The target is a Large polyvalent protein associated domain-containing protein from Flavonifractor, possibly a single domain of it: MTRLFYEKMLTDRFPNLQWVRVCTSAPYTVTVYACDANLDLDESTISQIQRFLSEMGMASCIHKVKHYFELQNDEVFPIGQIPDRVKSVALKGAVSYTGIQAALNAAFPPIDPERIEVDKSVVTFHLRKEEYWTPYQRRFAELMLTEILPVGSTAKVDTGVSTS

The starting design is an 80-residue minibinder: NAKTNFFIYLAILMVKYLINELLKGQPRKIKKKVIRMVFKLDEKLSKLLNEEPDDDSEDKYRRLLQEYKDVEEEAKILVQ

Folding the sequences together gives this model.
């Protein structure tokens, strides 16, 4: 179950929520940041979301619900803007790394992974083309790629070129 | 080209991150004002990401990057 799949479940059940972000705040902990179009989140809605997640979320996880503005204090980066063809792979109930590879090759040509390596919670995208990326380019590509991975997973990009 | 567009997209993400850093610990009134501006640009970014690339795409990405930078400057003024 991906962060985007959680977000879709929440917006489907609670259509008044305008902005929703889901992150893994700790092992076995899923935190939801949400607000409506007025940038409000009342206590009744928080309680309803918590109940929904206890029923429909991953049974092995503790679920927390916070106002969307708490994401800055918690150092959660709200990317949110990813091409639809990449998002659609992450919205399936089961994650397909072959499907992710195909979507990335189509949508983001510089991320043309030759191989995707999964080692527990770390998913490494080994790029076909050796190329220098600045530390900021790599960091933000990794943050974007993490959005489409299963909850608890993180992305690493291997450009084949070392950086200090 | 698509490589240039992608790296401009990553630069936009970097500016969004910097805006988000400025908002840490700020009153909700300030966060609301800045975030409304960011959300408007996020709609433009989403549309641009789903368009087929053409000869004008790089200019569209560079103009959008500048709009995010303008929001960053406005946010700096508001949090001072």
């Amino acid at each position: 179950m991906t962060r985007l799949f959680y977000e879709k479940m929440l917006t489907d059940r609670f259509p008044n929520l305008q902005w929703v972000r889901v992150c893994t705040s700790a092992p076995y902990t899923v935190t939801v940041y949400a607000c409506d179009a007025n940038l409000d989140l009342d206590e009744s809605t928080i309680s309803q979301i918590q109940r929904f997640l206890s029923e429909m979320g991953m049974a092995s996880c503790i679920h927390k619900v916070k106002h969307y503005f708490e994401l800055q204090n918690d150092e959660v980066f709200p990317i949110g803007q990813i091409p639809d063809r990449v998002k659609s792979v992450a919205l399936k109930g089961a994650v397909s790394y072959t499907g992710i590879q195909a979507a990335l090759n189509a949508a983001f040509p510089p991320i043309d992974p030759e191989r995707i390596e999964v080692d527990k919670s770390v998913v490494t995208f080994h790029l076909r083309k050796e190329e220098y990326w600045t530390p900021y380019q790599r960091r933000f590509a990794e943050l974007m790629l993490t959005e489409i991975l299963p909850v608890g997973s993180t992305a690493k990009v291997d450009t084949g070129v070392s950086t200090s | 080209n698509a490589k240039t567009n992608f790296f401009i997209y990553l630069a936009i993400l970097m500016v969004k991150y910097l805006i988000n850093e400025l908002l840490k610990g700020q009153p909700r009134k300030i966060k609301k004002k800045v975030i409304r501006m960011v959300f408007k640009l996020d709609e433009k970014l989403s549309k641009l990401l789903n368009e087929e690339p053409d000869d004008d795409s790089e200019d569209k990405y560079r103009r959008l990057l500048q709009e995010y930078k303008d929001v960053e400057e406005e946010a700096k003024i508001l949090v001072q």

The binder begins with two helices against the target. The first runs from target Pro110 and Trp133, past Phe140 and Phe77, to Gln72. The second crosses target Phe69, Leu39, Trp19 and Tyr68 and reaches Gln81 and Asp84. All structures and binding effects here are computed estimates that only experiments could confirm. Each candidate makes one substitution in the parent sequence, meaning the best design so far.

Problem: Binder Asn20, in the first helix, packs against target Gln72 and Pro78 and hydrogen-bonds to Gln72 and the Val76 backbone. Does changing asparagine 20 to valine reduce predicted binding?

Solution: Yes, it reduces it, and the parent stays. Valine keeps the packing but cannot make either hydrogen bond, which probably explains the loss.

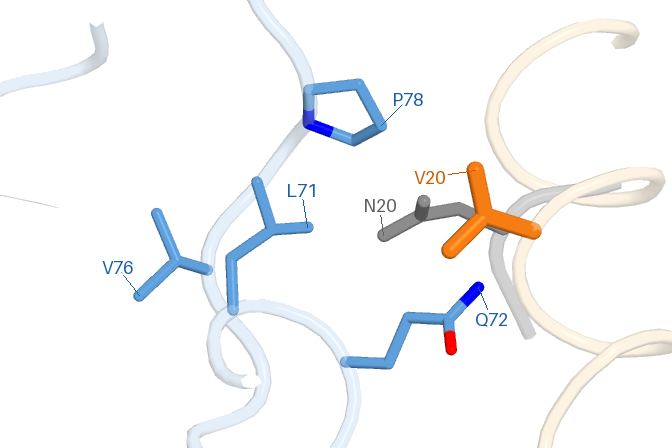
Asparagine 20 (gray) to valine (orange), with target Leu71, Gln72, Val76 and Pro78 in blue. These views use one predicted model apiece and draw its polar contacts as dashes; the discussion ignores those that don't recur across predictions.

Problem: Binder Phe7, in the first helix, rests on target Trp133 and Gln137. What's the predicted verdict on phenylalanine 7 to tyrosine?

Solution: Indifferent: no real change, so it is not kept. Tyrosine preserves the packing and adds hydrogen bonds to target Glu131 and Trp133. These may only repay the cost of removing water from the polar groups.

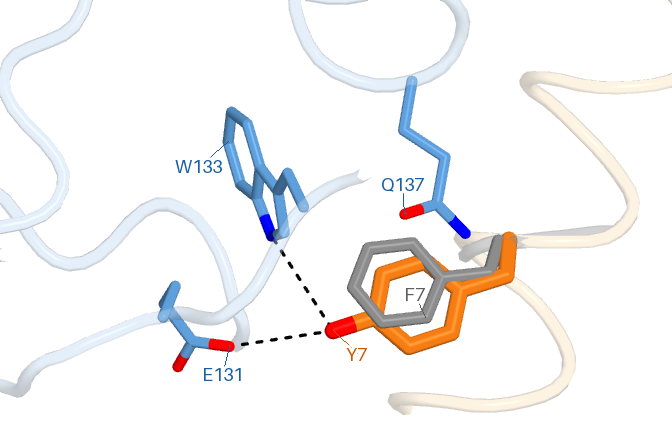
Phenylalanine 7 to tyrosine, with target Glu131, Trp133 and Gln137.

Problem: Binder Arg62, in the third helix, has no steady target contact. What's the likely effect of arginine 62 to lysine?

Solution: Likely no real change in binding, and the parent stands. Lysine retains the charge and is likewise out of contact.

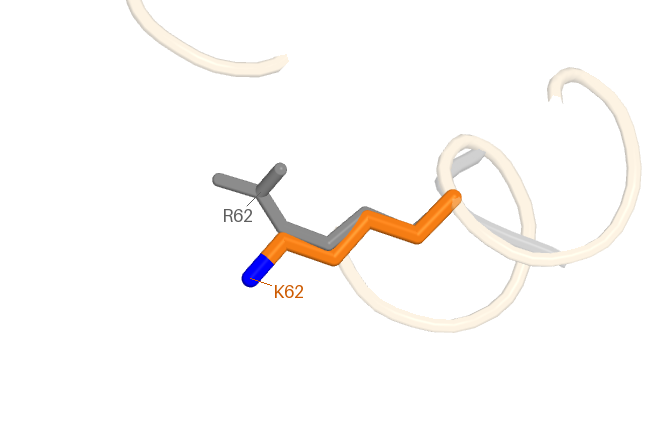
Arginine 62 to lysine, with no target residue near enough to draw.

Problem: Binder Ser46, in the second helix, only grazes target Gln81. How would you characterise the effect of serine 46 to threonine?

Solution: Neutral: predicted binding is about the same, and serine stays. Threonine also just brushes Gln81, so its extra methyl seems to add little.

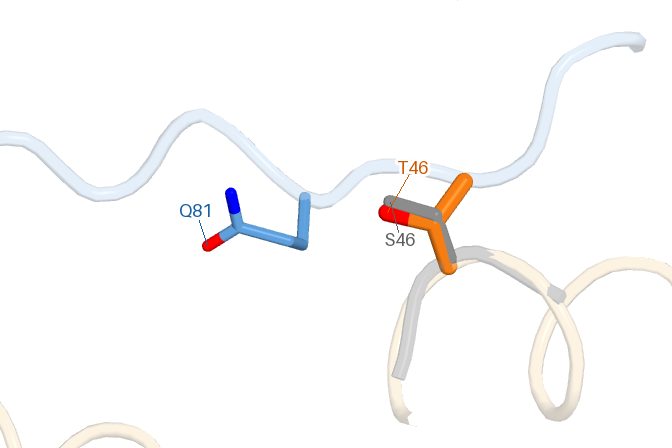
Serine 46 to threonine, with target Gln81.

Problem: Binder Lys31, in the second helix, lies against target Phe69 and hydrogen-bonds to its backbone and to Gln72. Does lysine 31 to leucine reduce predicted binding?

Solution: Yes, and it is discarded. Leucine holds no steady contact and the binder shifts, gaining contacts with target Met144 and Gln81 but losing those with Phe108, Pro109 and Pro110. Lysine's long reach and polar tip probably help anchor this helix.

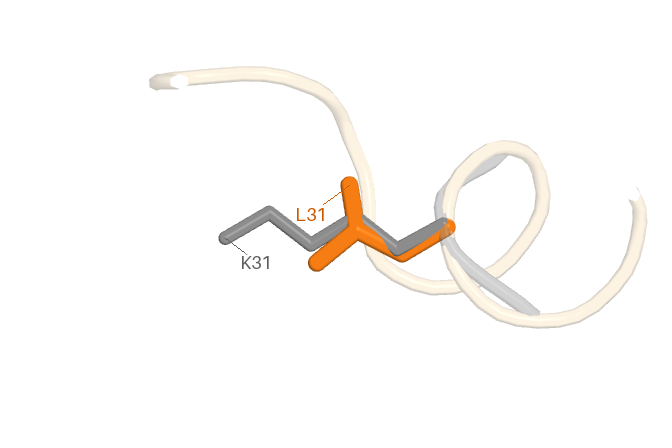
Lysine 31 to leucine, with the old binder overlaid on the new pose and no target residue near enough to draw.

Problem: Binder Asn20 still has its two hydrogen bonds and its packing on target Gln72 and Pro78. What's the verdict on asparagine 20 to leucine?

Solution: Unfavorable: weaker predicted binding, so the parent remains. Leucine touches only Pro78. Binder Arg28 gains a salt bridge to target Asp40, but binder Lys24 loses its bridge to Glu75. As with valine, a purely nonpolar side chain appears ill suited here.

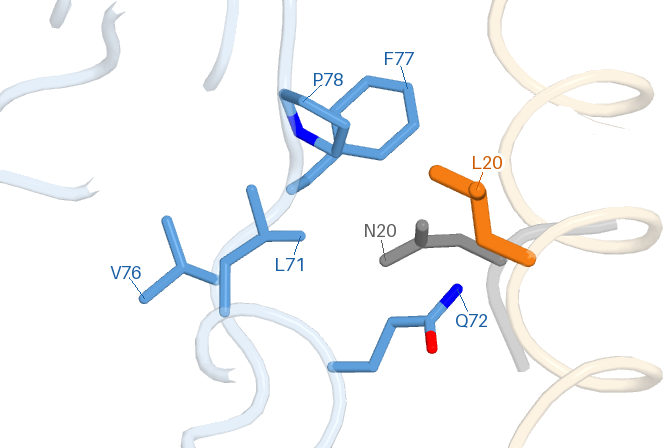
Asparagine 20 to leucine, with target Leu71, Gln72, Val76, Phe77 and Pro78.

Problem: Binder Phe6, early in the first helix, packs against target Phe108, Pro110, Ile111 and Trp133. What's the likely effect of phenylalanine 6 to leucine?

Solution: Likely a gain in binding, and this candidate becomes the parent. The pose shifts, and leucine meets target Phe108, Tyr136, Gln137 and Phe140. Binder Lys3 moves from target Pro110 to Thr134, and binder Phe7 from Trp133 to Tyr136. The smaller hydrophobic side chain may let the helix settle better against these aromatic rings.

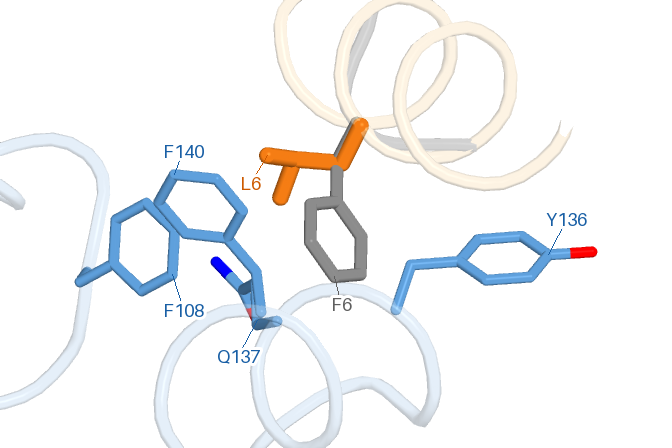
Phenylalanine 6 to leucine, with the old binder overlaid on the new pose, beside target Phe108, Tyr136, Gln137 and Phe140.

Problem: Binder Lys32, in the second helix, packs on target Leu39 and Phe69. How would you characterise lysine 32 to leucine?

Solution: Strongly unfavorable: predicted binding suffers badly, and lysine stays. No reliable bound arrangement emerges. Leucine would seem to suit these hydrophobic neighbors, so the contacts do not explain the result.

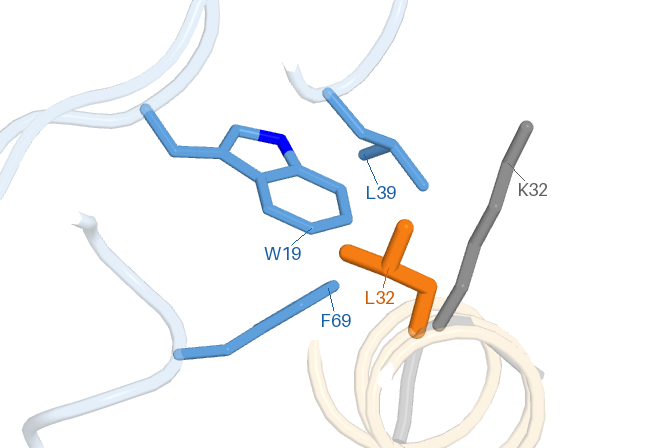
Lysine 32 to leucine, overlaid on the parent's pose, with target Trp19, Leu39 and Phe69.

Problem: Binder Lys16, in the first helix, lies on target Pro78 and hydrogen-bonds to the Ile79 backbone. Does lysine 16 to serine reduce predicted binding?

Solution: Yes, sharply, and it is dropped. The binder can no longer be placed with confidence. Serine is probably too short to cover the proline or reach that backbone.

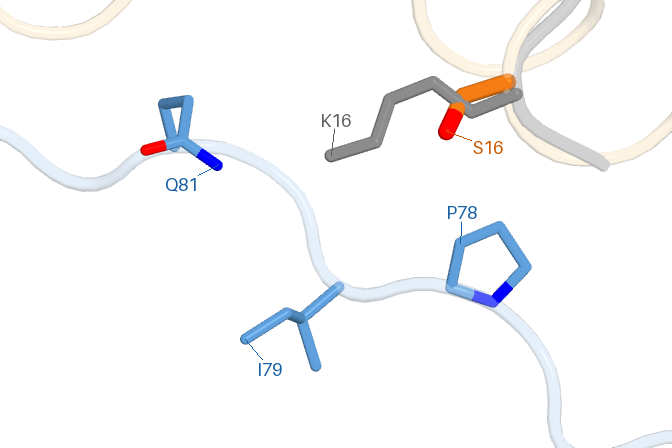
Lysine 16 to serine, overlaid on the parent's pose, with target Pro78, Ile79 and Gln81.

Problem: Binder Asp42, in the second helix, sits against target Gln81. What's the verdict on aspartate 42 to histidine?

Solution: Very unfavorable: far weaker predicted binding, so the parent is retained. The modelled complex is too uncertain to give contacts. Added bulk or lost charge could matter, but the one original contact cannot settle which.

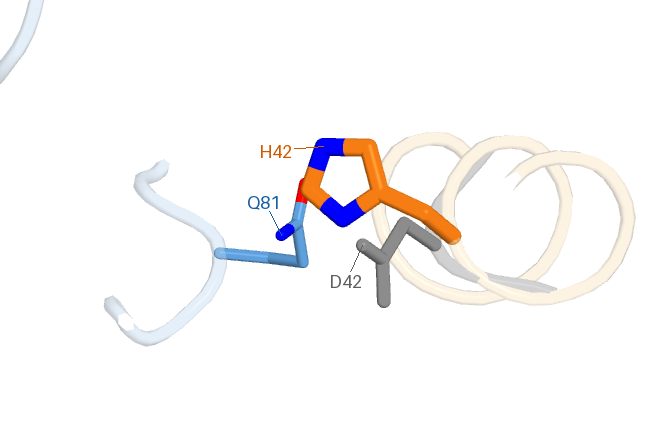
Aspartate 42 to histidine, overlaid on the parent's pose, with target Gln81.

Problem: In the current parent, binder Asn20 only packs against target Gln72. What's the likely effect of asparagine 20 to arginine?

Solution: Likely no real change in binding, and asparagine stays. Arginine packs on target Gln72 and Glu75 and hydrogen-bonds to the Glu75 and Val76 backbones, while binder Leu49 loses touch with target Phe140. The position seems to tolerate polar side chains better than nonpolar ones, though valine and leucine were tested in the earlier parent.

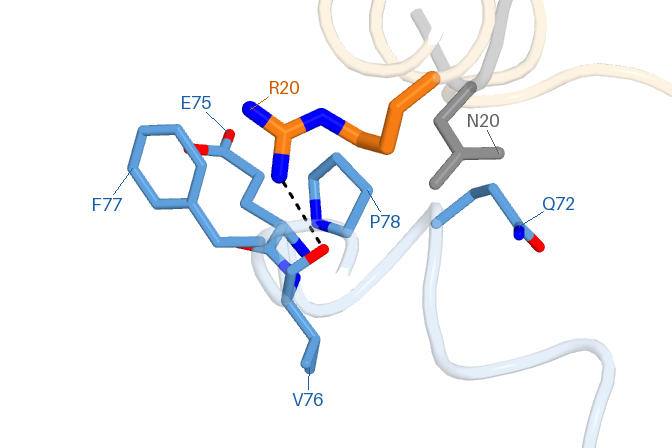
Asparagine 20 to arginine, with target Gln72, Glu75, Val76, Phe77 and Pro78.

Problem: Binder Leu23, at the end of the first helix, packs on target Gln72. How would you characterise leucine 23 to arginine?

Solution: Strongly unfavorable: predicted binding falls steeply, and leucine stays. No dependable docking position is found. A charge may fit poorly among the binder's nearby lysines, though the contacts alone do not show this.

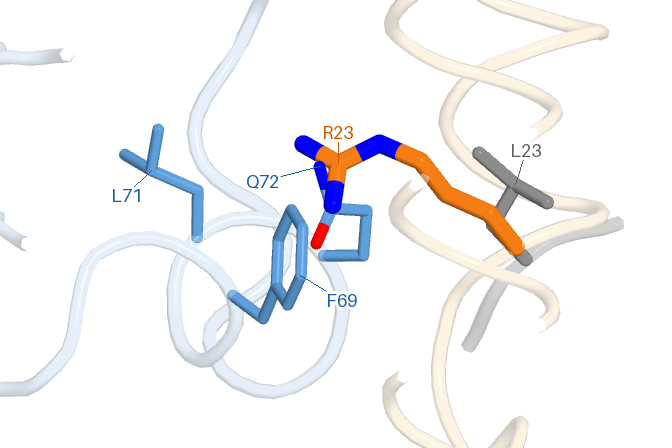
Leucine 23 to arginine, overlaid on the parent's pose, with target Phe69, Leu71 and Gln72.

Problem: Binder Phe39, in the second helix, packs against target Trp19 and Tyr68. Does phenylalanine 39 to histidine reduce predicted binding?

Solution: No, it increases it, and the new parent carries both Leu6 and His39. Histidine keeps both contacts and adds a hydrogen bond to Tyr68. The gain plausibly comes from a ring that offers both a flat face and polar nitrogens.

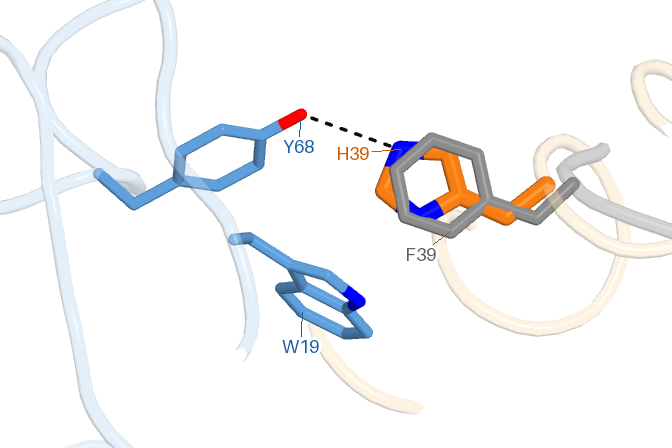
Phenylalanine 39 to histidine, with target Trp19 and Tyr68.

Problem: Binder Arg28, early in the second helix, packs on target His67 and Phe69 and hydrogen-bonds to the target's Leu39 backbone. What's the predicted verdict on arginine 28 to tyrosine?

Solution: Indifferent: binding holds, and the parent is unchanged. Tyrosine keeps the packing and hydrogen-bonds to target Glu70 instead, apparently an even trade.

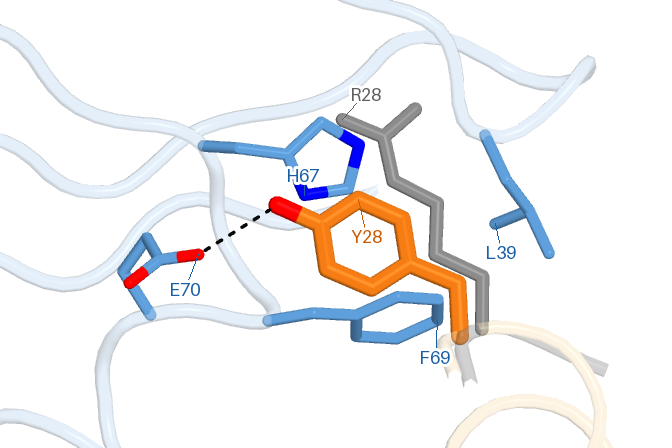
Arginine 28 to tyrosine, with target Leu39, His67, Phe69 and Glu70.

Problem: Binder Ile35, in the second helix, packs on target Trp19 and Phe69. What's the likely effect of isoleucine 35 to tyrosine?

Solution: Likely a loss in binding, so isoleucine stays. Tyrosine keeps both contacts, adds target Tyr68 and Gln72, and hydrogen-bonds to Gln72, while binder Lys31 switches its hydrogen bond from target Asn73 to Gln72. The large ring may crowd the site, but the contacts give no clear cause.

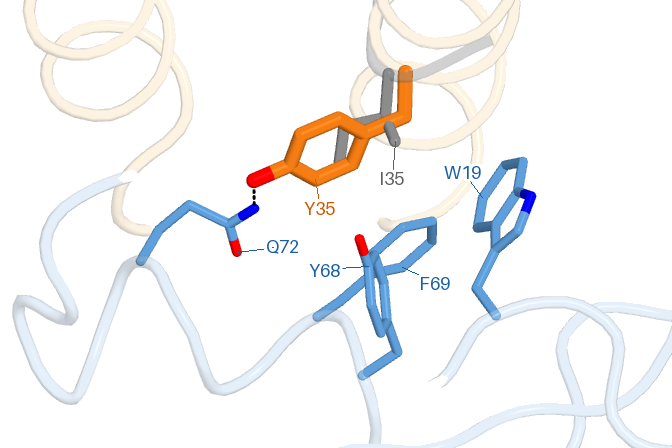
Isoleucine 35 to tyrosine, with target Trp19, Tyr68, Phe69 and Gln72.

The best design combines phenylalanine 6 to leucine with phenylalanine 39 to histidine. Its interface is confidently modelled, and it is predicted to bind far better than the start: NAKTNLFIYLAILMVKYLINELLKGQPRKIKKKVIRMVHKLDEKLSKLLNEEPDDDSEDKYRRLLQEYKDVEEEAKILVQ

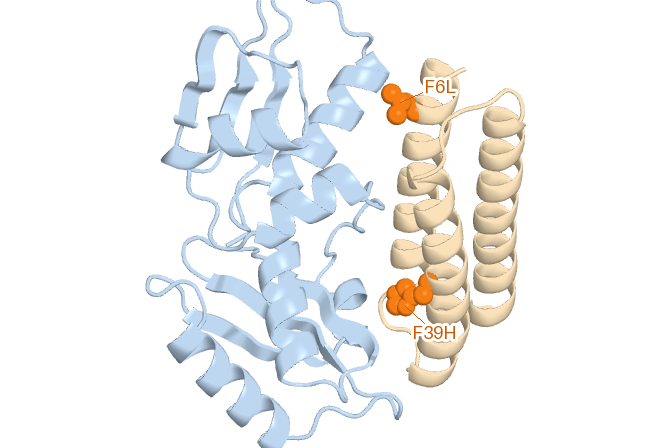
The final complex, with the target pale blue, the binder pale orange and the substituted side chains as orange spheres.

Along the binder's first helix, the predictions favor hydrophobic and aromatic residues at 6, 7, 9, 10, 13 and 17, covering target Tyr136, Phe140, Leu143, Phe77 and Pro78, with leucine preferred to phenylalanine at 6. They also favor a long lysine at 16 to reach the target backbone, a polar residue at 20 and leucine at 23 beside target Gln72.

Along the second helix, they favor lysines at 31 and 32 and a compact isoleucine at 35 around target Phe69, a polar ring at 39 against target Trp19 and Tyr68, and aspartate at 42 beside target Gln81. Position 28 accepts arginine or tyrosine, and binder Ser46 and Asn50 add hydrogen bonds to target Gln81 and Asp84.

The predictions argue against nonpolar replacements at binder positions 20, 31 and 32, shortening 16, charging 23, and bulkier rings at 35 or 42. Extra contacts alone do not guarantee better predicted binding.